# Side-chain changes in a minibinder against a DUF2281 protein

A largely helical surface that mixes leucines and tryptophans with acidic and basic residues poses a double problem: a binder must cover the nonpolar groups while leaving the charged ones either partners or access to water. Here that surface belonged to a DUF2281 domain-containing protein from Cyanophyceae, and the design was an 82-residue minibinder that faced it with two helices.

Target sequence: MPTLTLTDEQVIELAQKLPDRKKHELLKLLLMQPWESWAKLTHDGPEKARQAAAQRGKDWDGMTEDEREEFIDELLHED

Starting binder sequence: SSKEREKKKEKTEIILTIFRQSAKEHDKNFVKGLKAIYDSKDLSKEEKKKLIKKLFKNYMKANKKMQKTFKEIMEKREKYQQ

In silico complex, binder last:
């Protein structure tokens, strides 16, 4: 029984060689897929983000994307 | 101390969780922006092309910053797992 084994990097390289039409189809599939894993990965994510921000007197839900990136950088360099 | 190292390990995992949430919202906002431009009845085709190019440029710029942050998170994660 033949088995094709590719590394993640090899899979990405093959995808980059797709015709542009197929790249757009693949992008749509990946972006619009309501994966079960997305739900699991973000189940407690908002709660943890809100708690970390609130502990420092900040409002996670009211932050812009730039403010969130700066907040994460601050958390990373606390100590 | 072993206890302080464990606290840093736990904090790093929380930071990673928050980063993943932020990255997910970032991607959702990009898709929302694309849909808003595409669905607009007030923009010409040429205006739509210009705005889509700008949106994509800004998205890629933000992705570069997020990749740097992700690299730092993973470096700390590896450091505290030993």
């Amino acid at each position: 029984m033949p088995t094709l084994t590719l590394t993640d990097e090899q899979v990405i390289e093959l995808a980059q060689k797709l015709p542009d039409r197929k790249k757009h189809e693949l992008l749509k599939l990946l972006l619009m897929q309501p994966w079960e894993s997305w739900a699991k990965l973000t189940h407690d994510g908002p709660e943890k983000a809100r708690q970390a921000a609130a502990q420092r007197g900040k409002d996670w839900d009211g932050m812009t994307e730039d403010e969130r990136e700066e907040f994460i950088d601050e958390l990373l360099h606390e100590d | 101390s072993s206890k302080e190292r464990e606290k840093k390990k736990e904090k790093t995992e929380i930071i990673l969780t928050i980063f993943r949430q932020s990255a997910k919202e970032h991607d959702k906002n990009f898709v929302k922006g694309l849909k808003a431009i595409y669905d607009s009845k007030d923009l010409s085709k040429e205006e739509k092309k210009k705005l889509i190019k700008k949106l994509f440029k800004n998205y890629m710029k933000a992705n570069k910053k997020m990749q740097k942050t992700f690299k730092e998170i993973m470096e700390k994660r590896e450091k505290y797992q030993q």

All structures were computed, and every effect described reflects a prediction model's assessment of the interface rather than a measurement. Each candidate was made from, and compared with, the current lead, meaning the best design up to that point.

## Helix 1 and its target partners

The first candidate combined R20→F in helix 1 with A62→L in helix 2. Binder R20 had only grazed target L41, and A62 had no stable partner. The pair was predicted to boost binding greatly, and it became the current lead. The binder shifted on the target, with F20 against target W38, L41 and T42, and L62 against target E65 and E69. Burying more nonpolar surface probably helped, although neither change was tested alone.

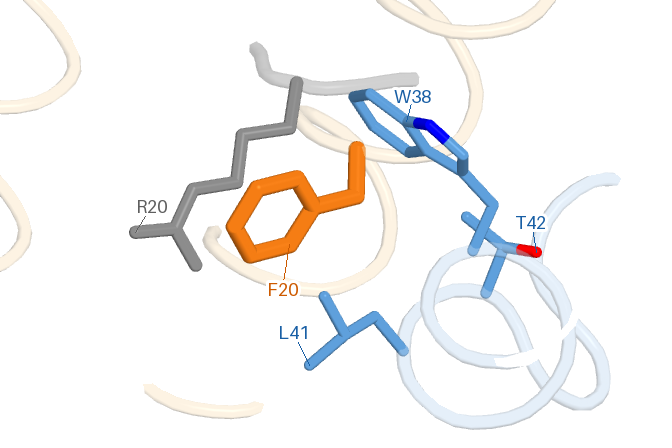
R20→F beside target W38, L41 and T42, with the old side chain in gray, the new one in orange and target residues in blue. Throughout, dashed lines are the polar contacts of just the one model drawn; some don't hold up in repeat predictions, and the text doesn't count them.

K11→E and F30→I followed. Binder K11 had formed a salt bridge with target E78 and a hydrogen bond to the target L75 backbone, while lying near the like-charged target R56; F30 had rested on target L27 and L31. This candidate was expected to be a weaker binder and was set aside. Neither new residue held a lasting contact, so the charge reversal, the loss of the ring or both could have been responsible.

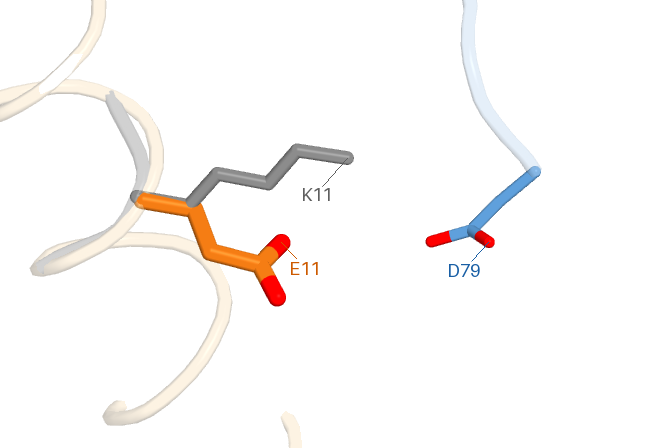
K11→E with target D79, the old binder superimposed on the new pose.

E25→P altered a helix 1 residue at the fringe of target E65 and R68, and the accompanying K53→T altered a helix 2 residue with no regular target contact. Together they were predicted to diminish binding sharply and were dropped. The binder could no longer be placed reliably on the target. Proline lacks the backbone amide hydrogen that a helix uses, making it the likelier cause.

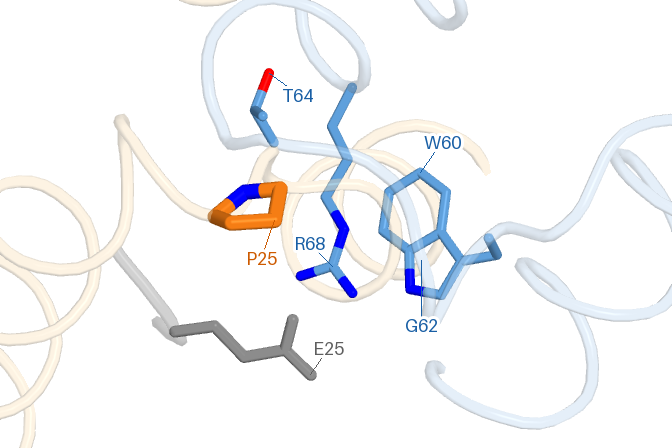
E25→P with target W60, G62, T64 and R68, the variant superimposed on the earlier design's pose.

Toward the end of helix 1, K35→D was paired with Y38→E. Binder K35 had lacked a steady partner, and Y38 had lain against target H24. The result was expected to be a stronger binder, and both changes were carried forward. D35 and E38 each formed a salt bridge with target K28, E38 also touched and hydrogen-bonded to target H24, and binder V31 and L34 gained packing nearby. The acidic pair appeared to complement this basic stretch of the target.

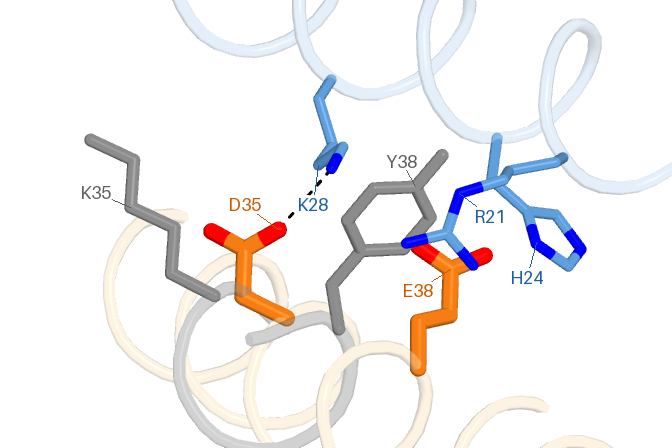
Y38→E and K35→D with target R21, H24 and K28.

Q21→F replaced a glutamine that had covered target G45 and P46. Predicted binding was essentially unchanged, and the current lead stood. The ring kept those contacts and reached target W60, but binder T17 lost target T42, and binder E25 lost a salt bridge it had been making with target R68. The gain and losses may have cancelled.

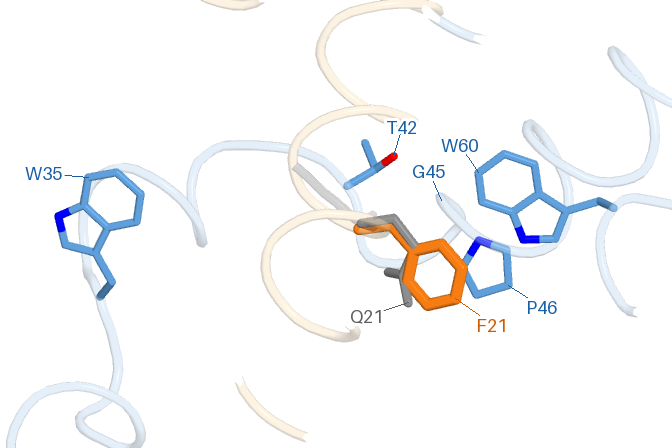
Q21→F with target W35, T42, G45, P46 and W60.

Another candidate exchanged side-chain shapes through I15→F and F20→I. In the current lead, I15 sat against target L75 and L76, and F20 against target W35, W38 and L41. The exchange was expected to give a much weaker binder and was not kept. Both new residues retained those partners, and I20 added target T42, although binder K11 lost its salt bridge with target E78. The contacts did not readily explain so large an effect; poorer shape matching at either site was possible.

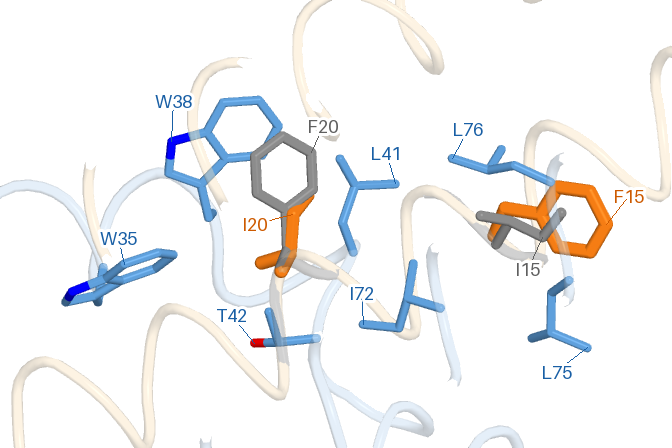
F20→I and I15→F with target W35, W38, L41, T42, I72, L75 and L76.

D27→W put a large ring where aspartate had just brushed target L31. The change was predicted to diminish binding, so D27 stayed. W27 lay against target L31 and M32 and hydrogen-bonded to the target K28 backbone. However, binder H26 lost its hydrogen bond to target E65, E38 its salt bridge with target K28, and L62 its contact with target E69. Making room for tryptophan may have disturbed the wider interface.

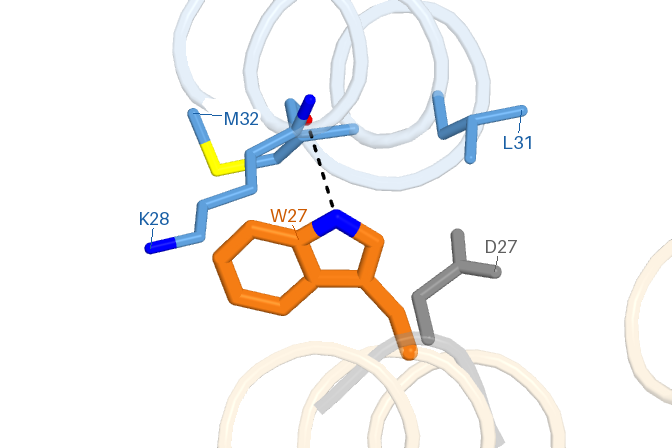
D27→W with target K28, L31 and M32.

A23→I and N29→K were tried together. Binder A23 had no consistent target contact, whereas N29 had hydrogen-bonded to target E65. The candidate was expected to bind about as well as the current lead, which was retained. I23 found no partner, K29 touched target E65 without the hydrogen bond, and binder K65 gained a salt bridge with target D66. The asparagine's bond therefore seemed replaceable.

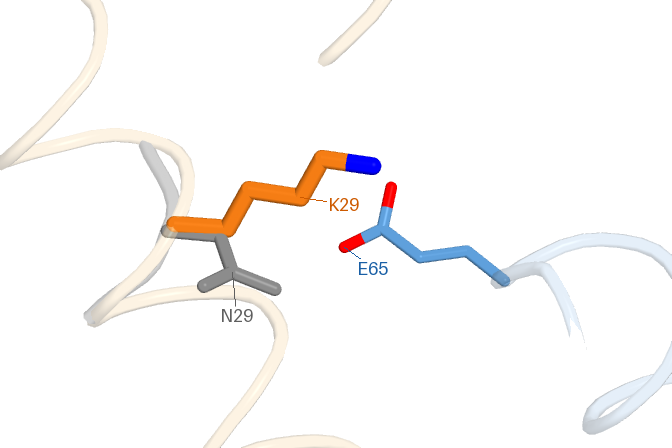
N29→K with target E65.

Next came E25→G and L34→F. Binder E25 had paired with target R68, and L34 had fitted against target H24 and K28. A weaker binder was expected, and neither change was adopted. G25 only skimmed target E65, F34 kept target H24 alone, and binder E38 and I52 lost their packing against that histidine. Glycine may have loosened the helix, or the ring may have crowded its neighbours.

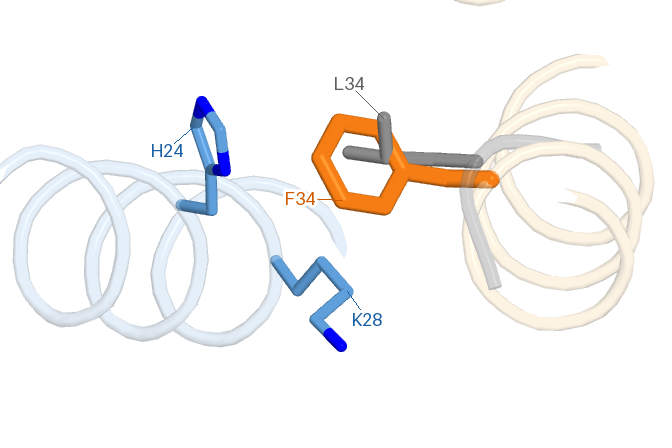
L34→F with target H24 and K28.

## The target's acidic helix and adjoining surface

A23→L was combined with E72→L in helix 2. Binder A23 had no steady partner; E72 had hydrogen-bonded to target H77 while sitting near the like-charged target D73. Predicted binding stayed about level, leaving the current lead in place. L23 made no lasting contact, and L72 made only marginal ones with target D73, L76 and H77. Relief of repulsion may have balanced the lost hydrogen bond.

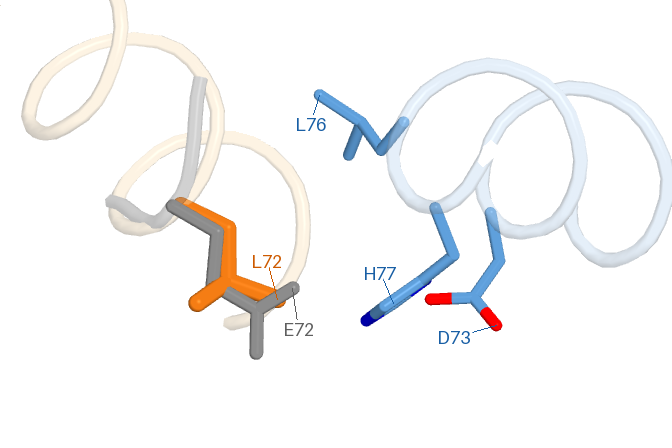
E72→L with target D73, L76 and H77.

Also in helix 2, M66→D replaced a methionine in light contact with target E69. It was predicted to diminish binding and was discarded. The new carboxylate lay close to that of target E69, and binder contacts with target T42, W60 and R68 were lost elsewhere. Repulsion from the acidic helix was a plausible cause.

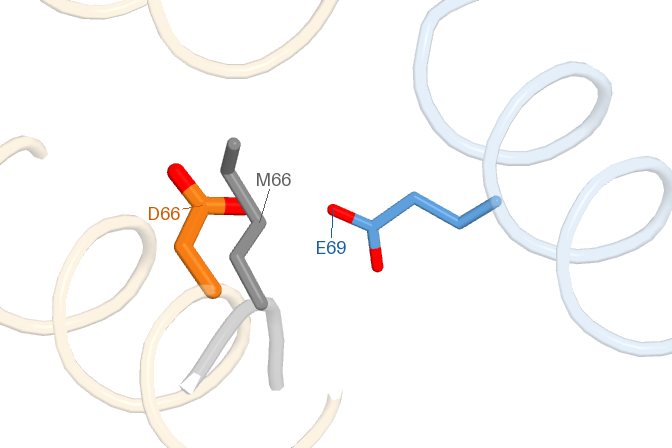
M66→D with target E69.

T17→P and E25→Q both fell in helix 1. Binder T17 had touched target T42 and K48 and hydrogen-bonded to the target L41 backbone, while E25 had bridged to target R68. This candidate was expected to be a far weaker binder and went no further. P17 kept only target K48, Q25 scarcely reached target E65 and R68, and binder K11 lost its salt bridge. Helix distortion by proline was a likely contributor, though it could not be separated from the loss of charge.

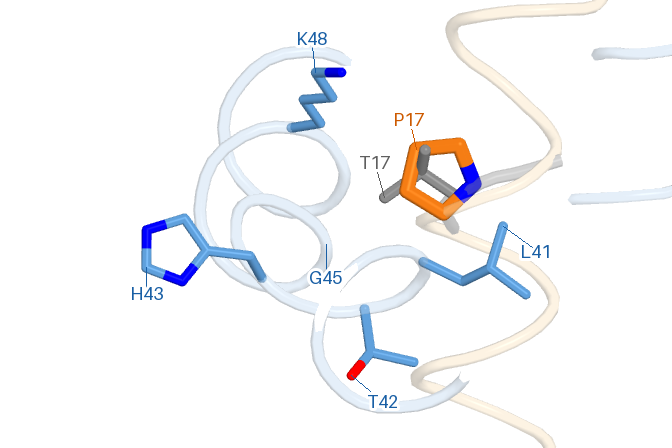
T17→P with target L41, T42, H43, G45 and K48.

S22→D in helix 1 came with Y59→Q in helix 2. Binder S22 had nestled against target W60, and Y59 had lightly touched target L31. The two changes were predicted to diminish binding, and the current lead remained. D22 traded target W60 for target I72 and lay near the negative charge of target E69, while Q59 had no stable contact. Both repulsion and lost nonpolar contact could have played a part.

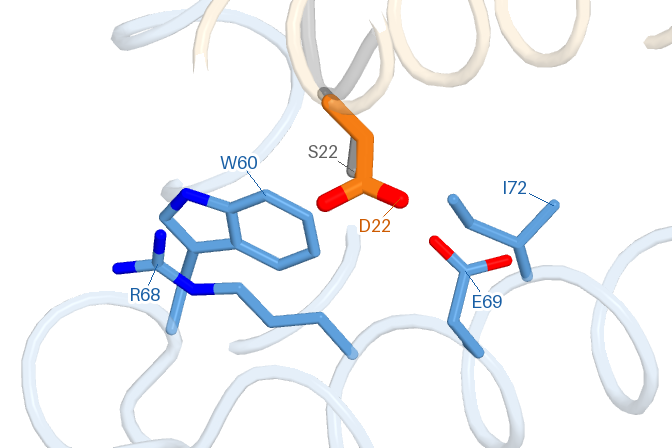
S22→D with target W60, R68, E69 and I72.

## Around target L31, W35 and E69

Y59→F removed just the hydroxyl from the binder tyrosine at the edge of target L31. The change was predicted to boost binding, and this candidate became the current lead. F59 settled onto target L31, binder A23 and D27 engaged target W35, and binder E38 gained a backbone hydrogen bond with target R21, although F20 lost target W38. A fully nonpolar ring probably suited the leucine better than a side chain with a polar tip.

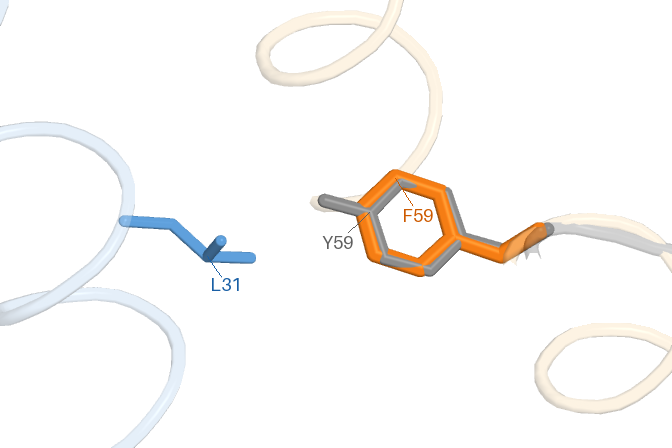
Y59→F with target L31.

Further along helix 2, T69→N replaced a threonine that had hydrogen-bonded to target E69. The candidate was expected to be neither a stronger nor a weaker binder, so T69 was kept. N69 preserved that bond, added one to the same residue's backbone and touched target I72, while binder E38 lost its backbone bond with target R21. Extra hydrogen bonds may have offered little because they replace bonds to water.

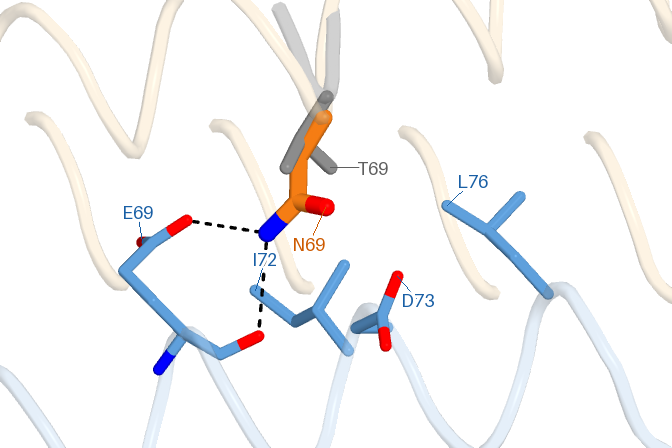
T69→N with target E69, I72, D73 and L76.

K24→R and H26→Y enlarged two helix 1 residues. Binder K24 had leaned on target W35, and H26 had both touched and hydrogen-bonded to target E65. The pair was predicted to diminish binding greatly and was not adopted. R24 spread across target W35, W38 and A39 and hydrogen-bonded to target T42, whereas Y26 touched target E65 without bonding to it. Binder F20 lost target W35 and L41, and A23 also lost target W35. Arginine may have displaced useful packing, or the histidine's bond may have mattered.

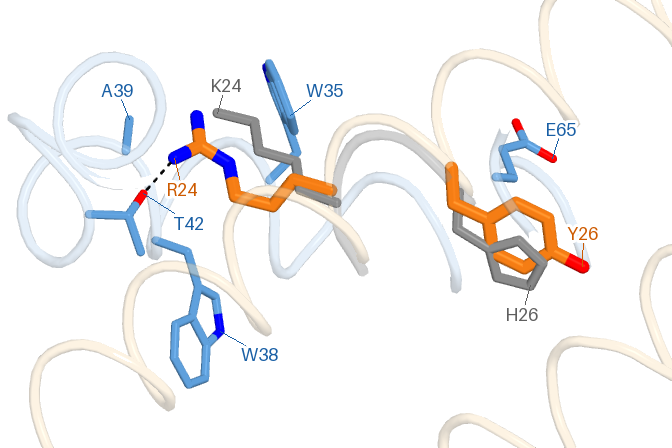
K24→R and H26→Y with target W35, W38, A39, T42 and E65.

## The interface as a whole

The best design was the Y59→F candidate, which also carried R20→F, K35→D, Y38→E and A62→L. It was expected to be a far stronger binder than the starting design, and its interface was predicted with confidence.

Final binder sequence: SSKEREKKKEKTEIILTIFFQSAKEHDKNFVKGLDAIEDSKDLSKEEKKKLIKKLFKNFMKLNKKMQKTFKEIMEKREKYQQ

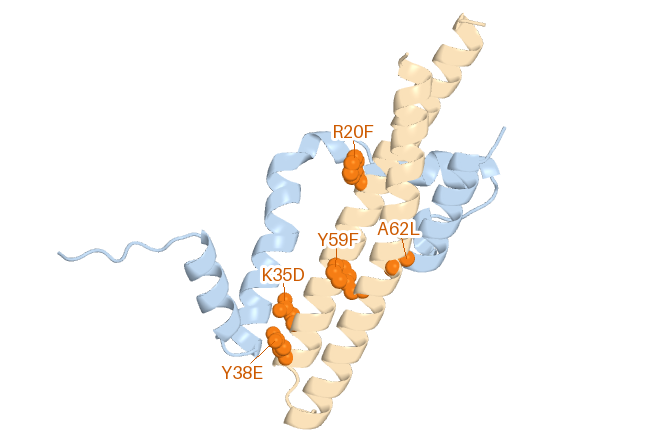
The final complex, with the target in pale blue, the binder in pale orange and side chains that differ from the start as orange spheres.

The predictions favored nonpolar binder residues over the target's nonpolar patches: F20 on target W35 and L41, F30 and F59 around target L31, and I15 on target L75 and L76. Binder L34 against target H24 and K28, L62 against target E65 and E69, and the small S22 beside target W60 extended this packing. Of these, only F59 was supported by a change made alone. Binder I18, I73 and K76 also lined the interface but were never varied.

Among polar positions, the predictions favored acidic binder residues at 35 and 38 facing target R21, H24 and K28, along with retention of binder K11 near target E78 and H26 bonded to target E65. Binder positions 21, 23, 29, 69 and 72 tolerated the replacements tried.

Predicted binding fell in candidates with proline or glycine within helix 1, aspartate at binder position 22 or 66 near target E69, or added bulk at binder positions 15, 24, 26, 27 or 34, although most of these changes came in pairs. Overall, the predictions favored intact helices, complementary charges and side chains that fitted without displacing their neighbours' contacts.